The target, a bacterial RidA family protein: MSEERRAEGLPFSEAVRVGDLLILSGQIGRDPATRQLVGGGIGPETRQTLENIRATLERYGSSMDRVVKCTAMLADMAEWPAMNEVYTTFFPEHKPARSAFGASGLALGARVEIECWATVG

The starting binder, a nanobody: QWQLVESGGGLVQAGGSLRLSCTASGFTSRIIAMGWYRQTAGNEREWVAFIGSDDKAYYADSVKGRFTISRDNAKNTVYLQMNSLKPEDTAVYYCAAQEGGSDIISWGQGTPVTVSS

Folding the sequences together gives this model.
Amino acid sequence: MSEERRAEGLPFSEAVRVGDLLILSGQIGRDPATRQLVGGGIGPETRQTLENIRATLERYGSSMDRVVKCTAMLADMAEWPAMNEVYTTFFPEHKPARSAFGASGLALGARVEIECWATVG
Amino acid sequence: QWQLVESGGGLVQAGGSLRLSCTASGFTSRIIAMGWYRQTAGNEREWVAFIGSDDKAYYADSVKGRFTISRDNAKNTVYLQMNSLKPEDTAVYYCAAQEGGSDIISWGQGTPVTVSS
């Protein structure tokens, strides 16, 4: 976990390492500079979410090609096909195990939230 | 036992129209989204349009402005109005339904659509 995340007093870690596994908290499509959701709906939000996940993995010594499981939470399951169109571009060779399901709502009105686990070391 | 029954496919000239329908029956849980995929030989199924229980509709870029999806909530039926058809719309069209909140989709048997030039 970065020192900035600890200093913010959040009640959870952005990532936890257990042996050779790195377990990430869920991410939404927040622009890292402004901390606002990116505009444009499910497509841009899915892209930014997965970019945020990639950046977090890289800070902890992992990478997208080491992702083994993702969980995708959608505010509206009817957006599942549009989310998939972007999601698949981040896993062009191997596909992680995955669950996806609808939620009653996501932080900041996000259209998608994604949590991933990866190997590290 | 659950069923998804498609109808309305056929042969049509380029520039023409077709209306597909799909009726869901026998599902024990709420269907939260329904829509259409299509498939050409040797290719993966591709998304066309999806609609949720609140009637919000979502479209693939290739069909926006030409296709309209709608839902009759009372009948668990979804419709796809396909206008300004092009030869590249030729495919088998599959009804799809998402029951509950999972990554699992139920598929119909498919209805062929052929658009001749």
């Amino acid at each position: 976990m970065s020192e900035e995340r600890r200093a913010e007093g959040l009640p959870f870690s952005e990532a936890v390492r257990v042996g050779d596994l790195l377990i990430l908290s869920g991410q939404i499509g927040r622009d890292p500079a402004t901390r606002q959701l990116v505009g444009g709906g499910i497509g841009p939000e899915t892209r930014q979410t997965l970019e945020n996940i990639r950046a977090t993995l890289e800070r902890y010594g992992s990478s997208m090609d080491r992702v083994v499981k993702c969980t995708a939470m959608l505010a509206d399951m009817a957006e599942w096909p549009a989310m998939n169109e972007v999601y698949t571009t981040f896993f062009p060779e191997h596909k992680p195990a995955r669950s996806a399901f609808g939620a009653s709502g996501l932080a900041l009105g996000a259209r998608v939230e994604i949590e991933c686990w990866a190997t590290v070391g | 036992q659950w069923q998804l029954v498609e109808s309305g496919g056929g042969l049509v000239q380029a520039g023409g129209s077709l209306r597909l329908s799909c009726t869901a029956s026998g599902f024990t849980s709420r269907i939260i989204a329904m829509g259409w995929y299509r498939q050409t030989a040797g290719n993966e199924r591709e998304w066309v349009a999806f609609i949720g229980s609140d009637d919000k509709a979502y479209y693939a870029d290739s069909v926006k402005g030409r296709f309209t999806i709608s839902r009759d909530n009372a009948k668990n039926t979804v419709y796809l109005q396909m206008n300004s058809l092009k030869p590249e719309d030729t495919a088998v069209y599959y009804c799809a339904a998402q029951e509950g909140g999972s990554d699992i989709i139920s598929w119909g048997q498919g209805t062929p659509v052929t658009v001749s030039s």

Structures and binding outcomes alike were computed, not measured. Numbering runs sequentially along each chain, without an antibody scheme.

The site centered on a helical stretch of the target, M77 to E85. Binder I32, A33, Y37, W47 and F50 lay along it, Q98 and I105 met target W80, and binder Y58 hydrogen-bonded to target loop residue D76. Binder D103 reached the target strand running from R98 to G102.

Next to the starting sequence, the G52->S/D103->N mutant was predicted to bind worse. In CDR3, D103 had formed a salt bridge with target R98 and hydrogen bonds to target W80 and the A100 backbone. Asparagine lacks that charge, while serine added bulk where CDR2 skimmed target A78. No reliable complex emerged to separate these effects.

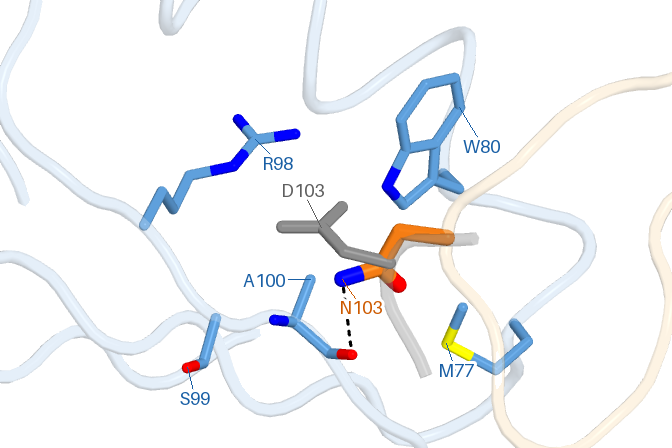
Binder D103->N near target W80, R98 and A100, with the old side chain gray, the new one orange and target residues blue. Only one of the repeated predictions is pictured each time, with dashes for its possible hydrogen bonds; the text follows the consensus of the predictions, so the two can differ.

The computed call for G101->W/D103->N was that binding went down. Binder G101 had only grazed target A100, F101 and G102. Tryptophan may have crowded that strand, but the charge facing target R98 was removed too, and the binder's placement was uncertain.

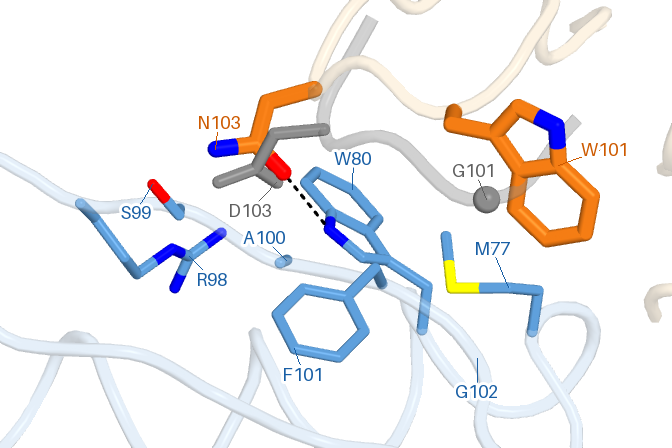
Binder G101->W/D103->N beside target W80 and strand residues R98 to G102.

What I51->L/G101->N did was boost predicted binding, making it the parent sequence. Unlike glycine, binder N101 packed against target F101 and G102 and hydrogen-bonded to the latter's backbone, a natural role for a short amide. Position 51 brushed target A78 before and after, so N101 was the likelier contributor, though it was not tested alone.

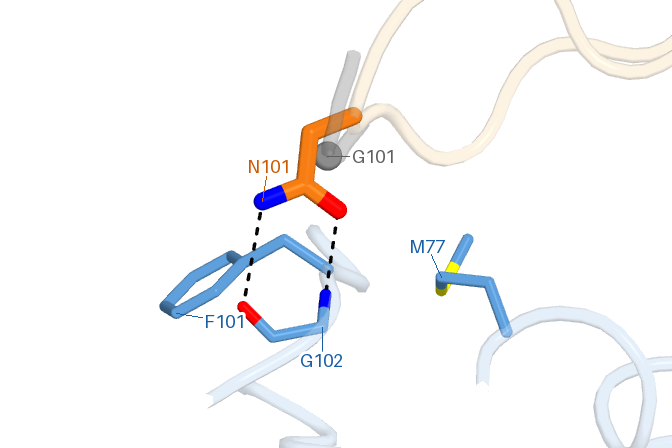
Binder G101->N with target M77, F101 and G102.

Next to the parent sequence, N101->E/D103->V was predicted to bind far worse. The pose was unresolved, but both residues hydrogen-bonding to the target strand had been replaced. Valine cannot form a salt bridge with target R98, and an acid at binder position 101 apparently did not compensate.

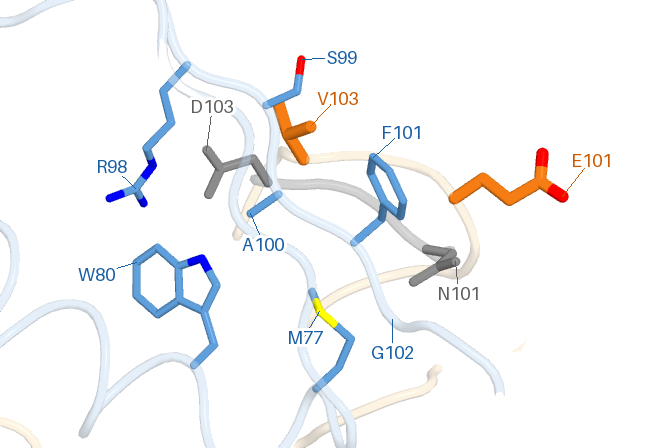
Binder N101->E/D103->V laid onto the parent pose, near target R98 to G102.

For N101->G/I105->S, the prediction was that binding fell sharply. Glycine removed the side chain lying against target F101 and G102, and serine replaced a hydrophobic partner of target W80. Either loss could have mattered, and the mutant had no dependable pose.

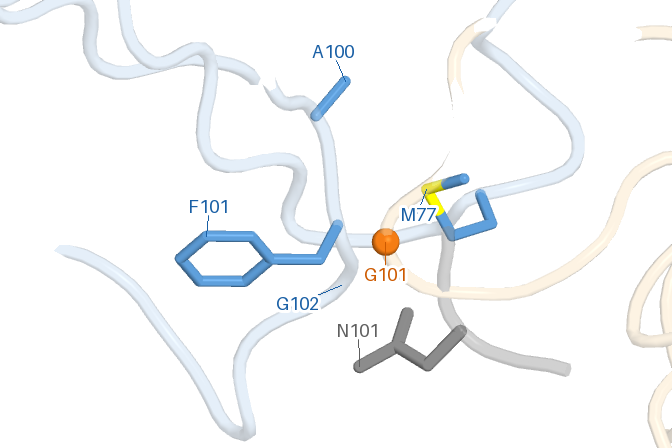
Binder N101->G superimposed on the parent pose, with target A100, F101 and G102.

N101->F/D103->T greatly reduced modelled binding. Phenylalanine might seem a match for target F101, but it lacks the amide of N101, and threonine gave up the charge paired with target R98. The model could not place this mutant convincingly.

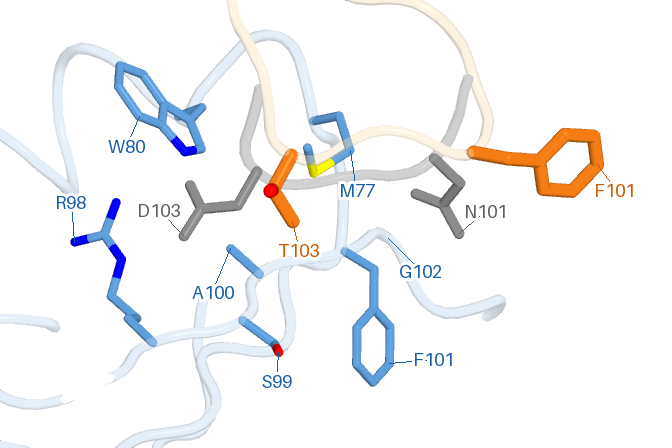
Binder N101->F/D103->T on the parent pose, beside target W80 and R98 to G102.

Against the parent sequence, N101->G/I105->F was expected to bind far worse. The side chain against the target strand was again missing. A ring at binder position 105 either fitted poorly beside target W80 or added too little, and the uncertain structure left both possibilities open.

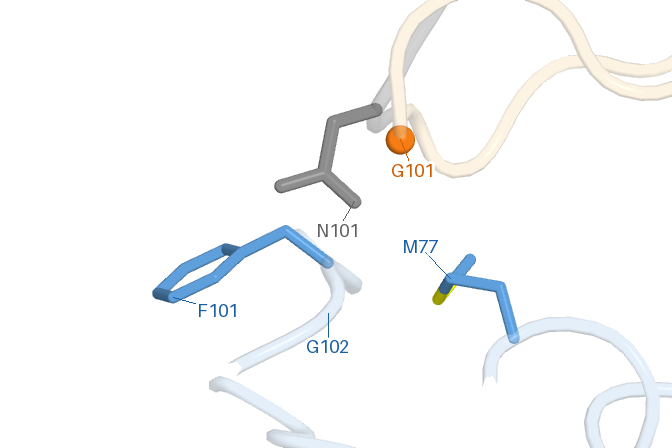
Binder N101->G near target M77, F101 and G102.

The call for D54->S/Q98->F was that predicted binding went up, and both mutations were carried forward. S54 removed a negative charge close to target D76. Binder F98 packed against target M77 as well as W80, where glutamine had reached only W80. Less repulsion and better hydrophobic coverage may both have helped. Binder A33 also gained target M77, while D103 shifted its packing from target S99 to W80 and no longer showed its salt bridge.

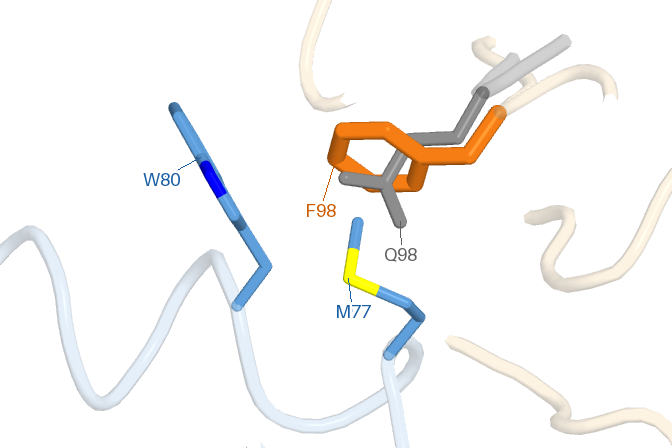
Binder Q98->F with target M77 and W80.

What Y58->R/D103->I did was cut predicted binding severely. Y58 had hydrogen-bonded to target D76 and rested against target D76, A78 and E79. Arginine offered those acids a complementary charge but lacked the ring, and isoleucine put a nonpolar group near target R98. No trustworthy pose showed which mattered more.

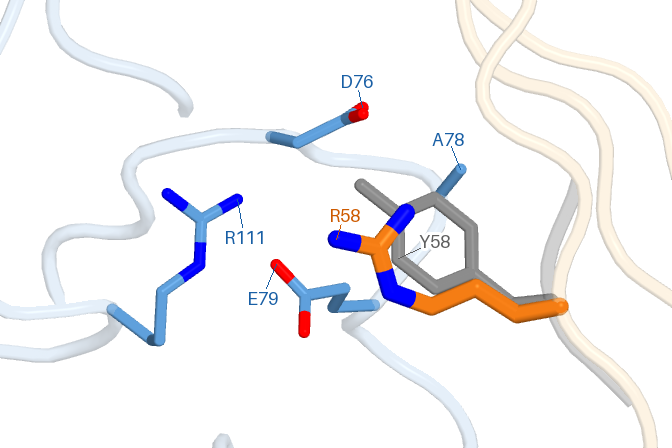
Binder Y58->R laid onto the parent pose, among target D76, A78, E79 and R111.

Compared with the parent sequence, I32->T/D103->I bound worse in the model. The smaller, more polar T32 lost most of its contact with target M77. Binder I103 still packed against target A100 but lost the backbone hydrogen bond there and the packing on target W80. Binder N101 also loosened from target G102.

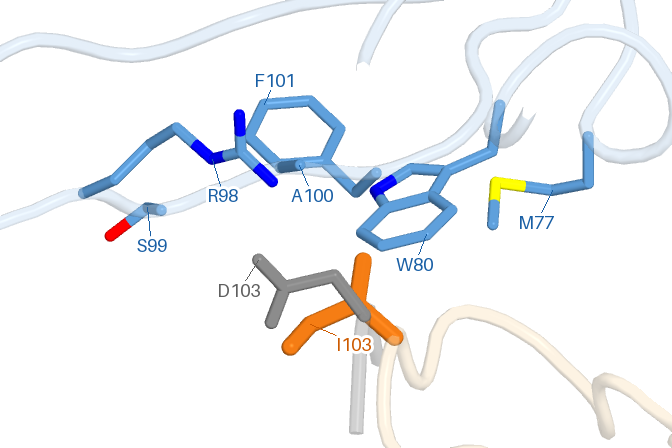
Binder D103->I near target W80, R98 and A100.

For A33->M/G52->L, computed binding was far down. A33 had sat against target M77 and A78, with G52 skimming target D76 and A78. Larger side chains probably lacked room so near the helix, although no reliable structure confirmed a clash.

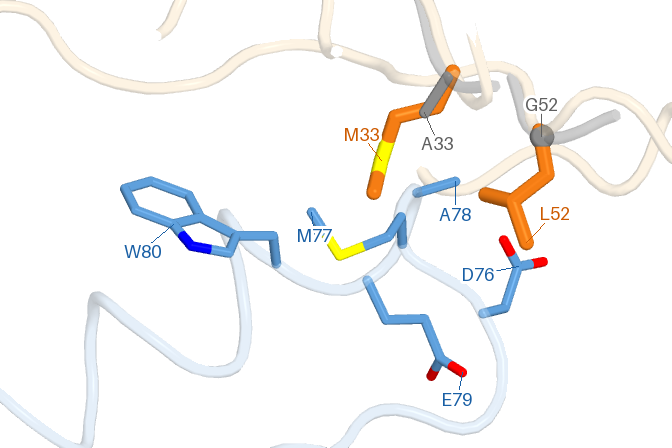
Binder A33->M/G52->L on the parent pose, facing target D76 to W80.

F98->S/N101->G greatly weakened predicted binding. Binder S98 lost target W80 and scarcely reached M77, while G101 gave up the packing and hydrogen bond on the target strand. Binder D103 also slipped from target W80 toward S99. CDR3 seemed to need side chains long enough to reach both surfaces.

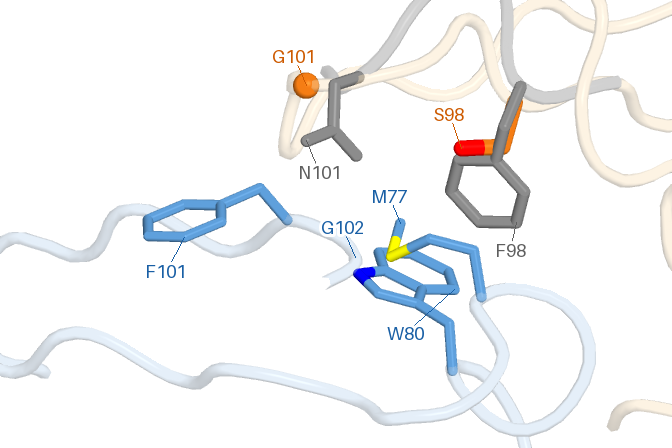
Binder F98->S/N101->G with target M77, W80, F101 and G102.

Next to the parent sequence, F50->I/N101->H was predicted to bind far worse. F50 had covered target A78 and P81, and aromatic rings pack well against proline. Isoleucine may have covered them less well, and histidine may have fitted the strand poorly, but the pose was too uncertain to tell.

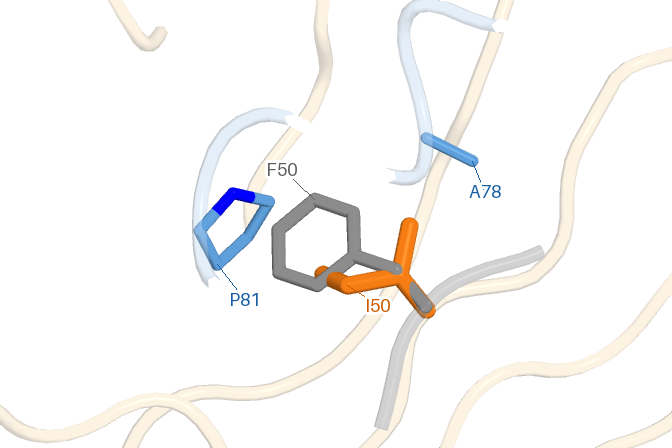
Binder F50->I beside target A78 and P81.

The modelled call for F98->M/D103->F was that binding went down. Binder M98 kept target W80 but lost M77, and F103 hardly touched target A100. Binder N101 lost its hydrogen bond and its packing on target F101, suggesting a disturbed loop. A new hydrogen bond from binder Y58 to target R111 evidently did not compensate.

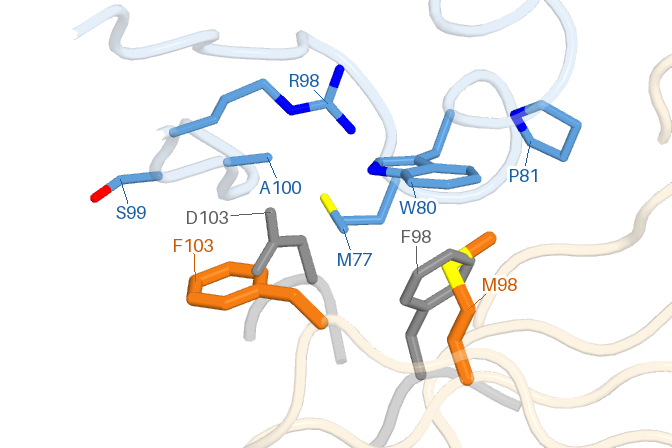
Binder F98->M/D103->F among target M77, W80, R98 and A100.

What F50->W/F98->D did was reduce expected binding steeply. Aspartate brought a charge to the hydrophobic patch of target M77 and W80, and tryptophan may have been too large over target A78 and P81. Without a credible pose, both explanations remained tentative.

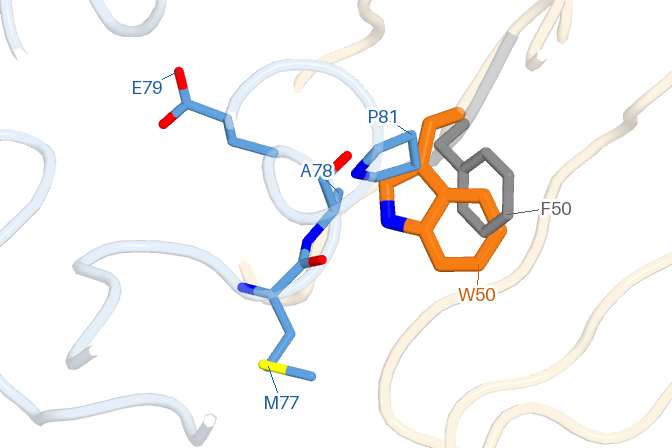
Binder F50->W superimposed on the parent pose, near target A78 and P81.

Against the parent sequence, L51->K/D103->E was predicted to bind better, and it became the new parent. E103 regained the salt bridge with target R98 and the hydrogen bond to target W80, plausibly through its longer reach. It hydrogen-bonded to the target A100 backbone, although the backbone-to-backbone bond was gone. K51, like leucine, only brushed target A78, so the contacts pointed to E103 without isolating it.

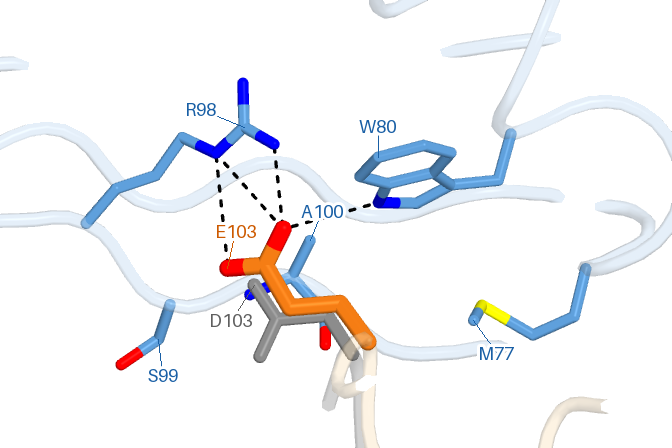
Binder D103->E with target W80, R98 and A100.

For Y58->Q/N101->H, predicted binding was sharply down. Q58 still packed against target A78 and E79 and hydrogen-bonded to the latter, but lost target D76. Binder H101 only grazed the strand, without the bond to target G102, and binder Y37 lost its packing on target P81.

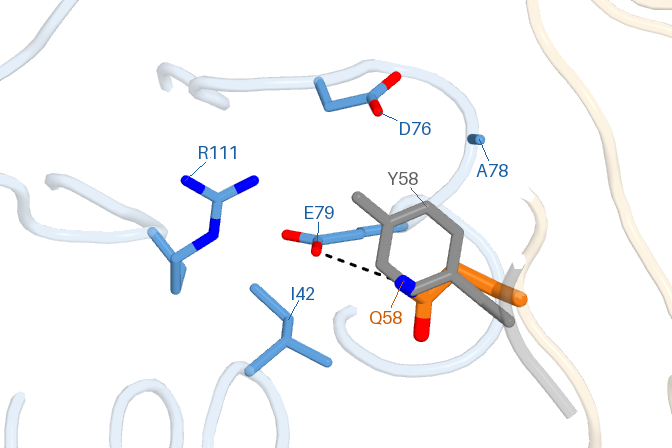
Binder Y58->Q near target D76, A78 and E79.

F98->I/N101->G lowered computed binding by a wide margin. Although hydrophobic, isoleucine made only glancing contact with target M77 and W80, suggesting that the ring's reach mattered. Binder G101 again lacked a firm hold on target F101 and G102.

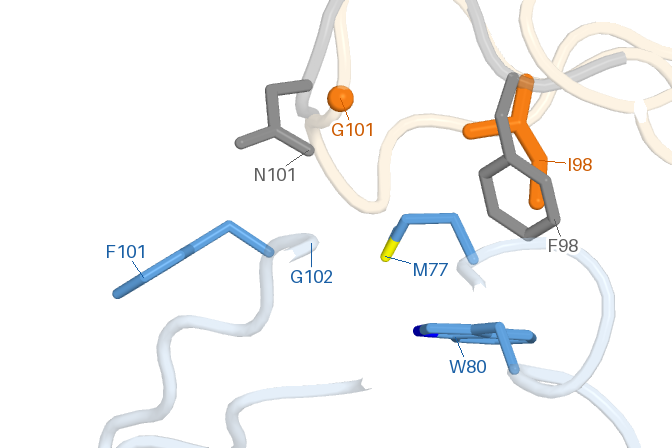
Binder F98->I/N101->G beside target M77, W80, F101 and G102.

Next to the parent sequence, K51->Q/Y58->L was predicted to bind far worse. Position 51 stayed marginal, whereas L58 kept only target E79, losing target A78 and the hydrogen bond to target D76. Binder K56 gained a salt bridge with target E79 but also approached the like charge of target R111.

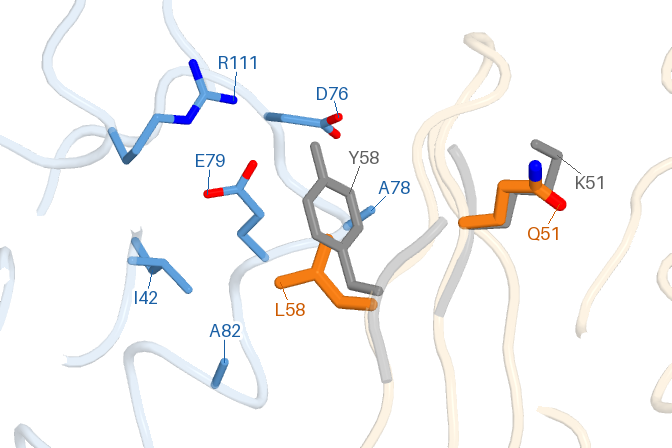
Binder K51->Q/Y58->L among target D76, A78, E79 and R111.

The best design overall carried I51->K/D54->S/Q98->F/G101->N/D103->E. It was predicted to bind far better than the start, with a confidently modelled interface.

Its sequence: QWQLVESGGGLVQAGGSLRLSCTASGFTSRIIAMGWYRQTAGNEREWVAFKGSSDKAYYADSVKGRFTISRDNAKNTVYLQMNSLKPEDTAVYYCAAFEGNSEIISWGQGTPVTVSS

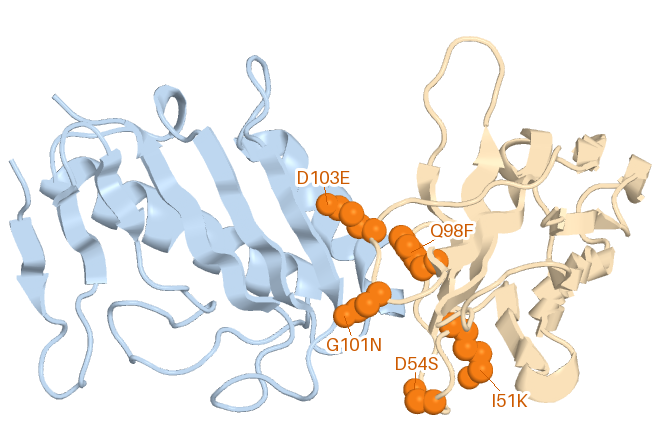
The whole final complex, with the target pale blue, the binder pale orange and side chains differing from the start as orange spheres.

The predictions favored a CDR3 that engaged both helix and strand. That meant an aromatic F98 over target M77 and W80, a compact amide at N101 bonding to the target G102 backbone, a long acid at E103 reaching target R98, W80 and A100, and an aliphatic I105 beside target W80. Along the helix, they favored keeping binder Y58 for its ring and its bond to target D76, F50 over target A78 and P81, and I32 on target M77. Framework Y37 and W47 also contacted the helix but were never varied.

The predictions disfavored bulk at binder positions 33 and 52, small or charged residues at 98, replacing N101 or Y58, losing the acid at 103, and possibly an acid at 54 near target D76. Because every mutant combined two mutations, these preferences remained inferences about individual positions.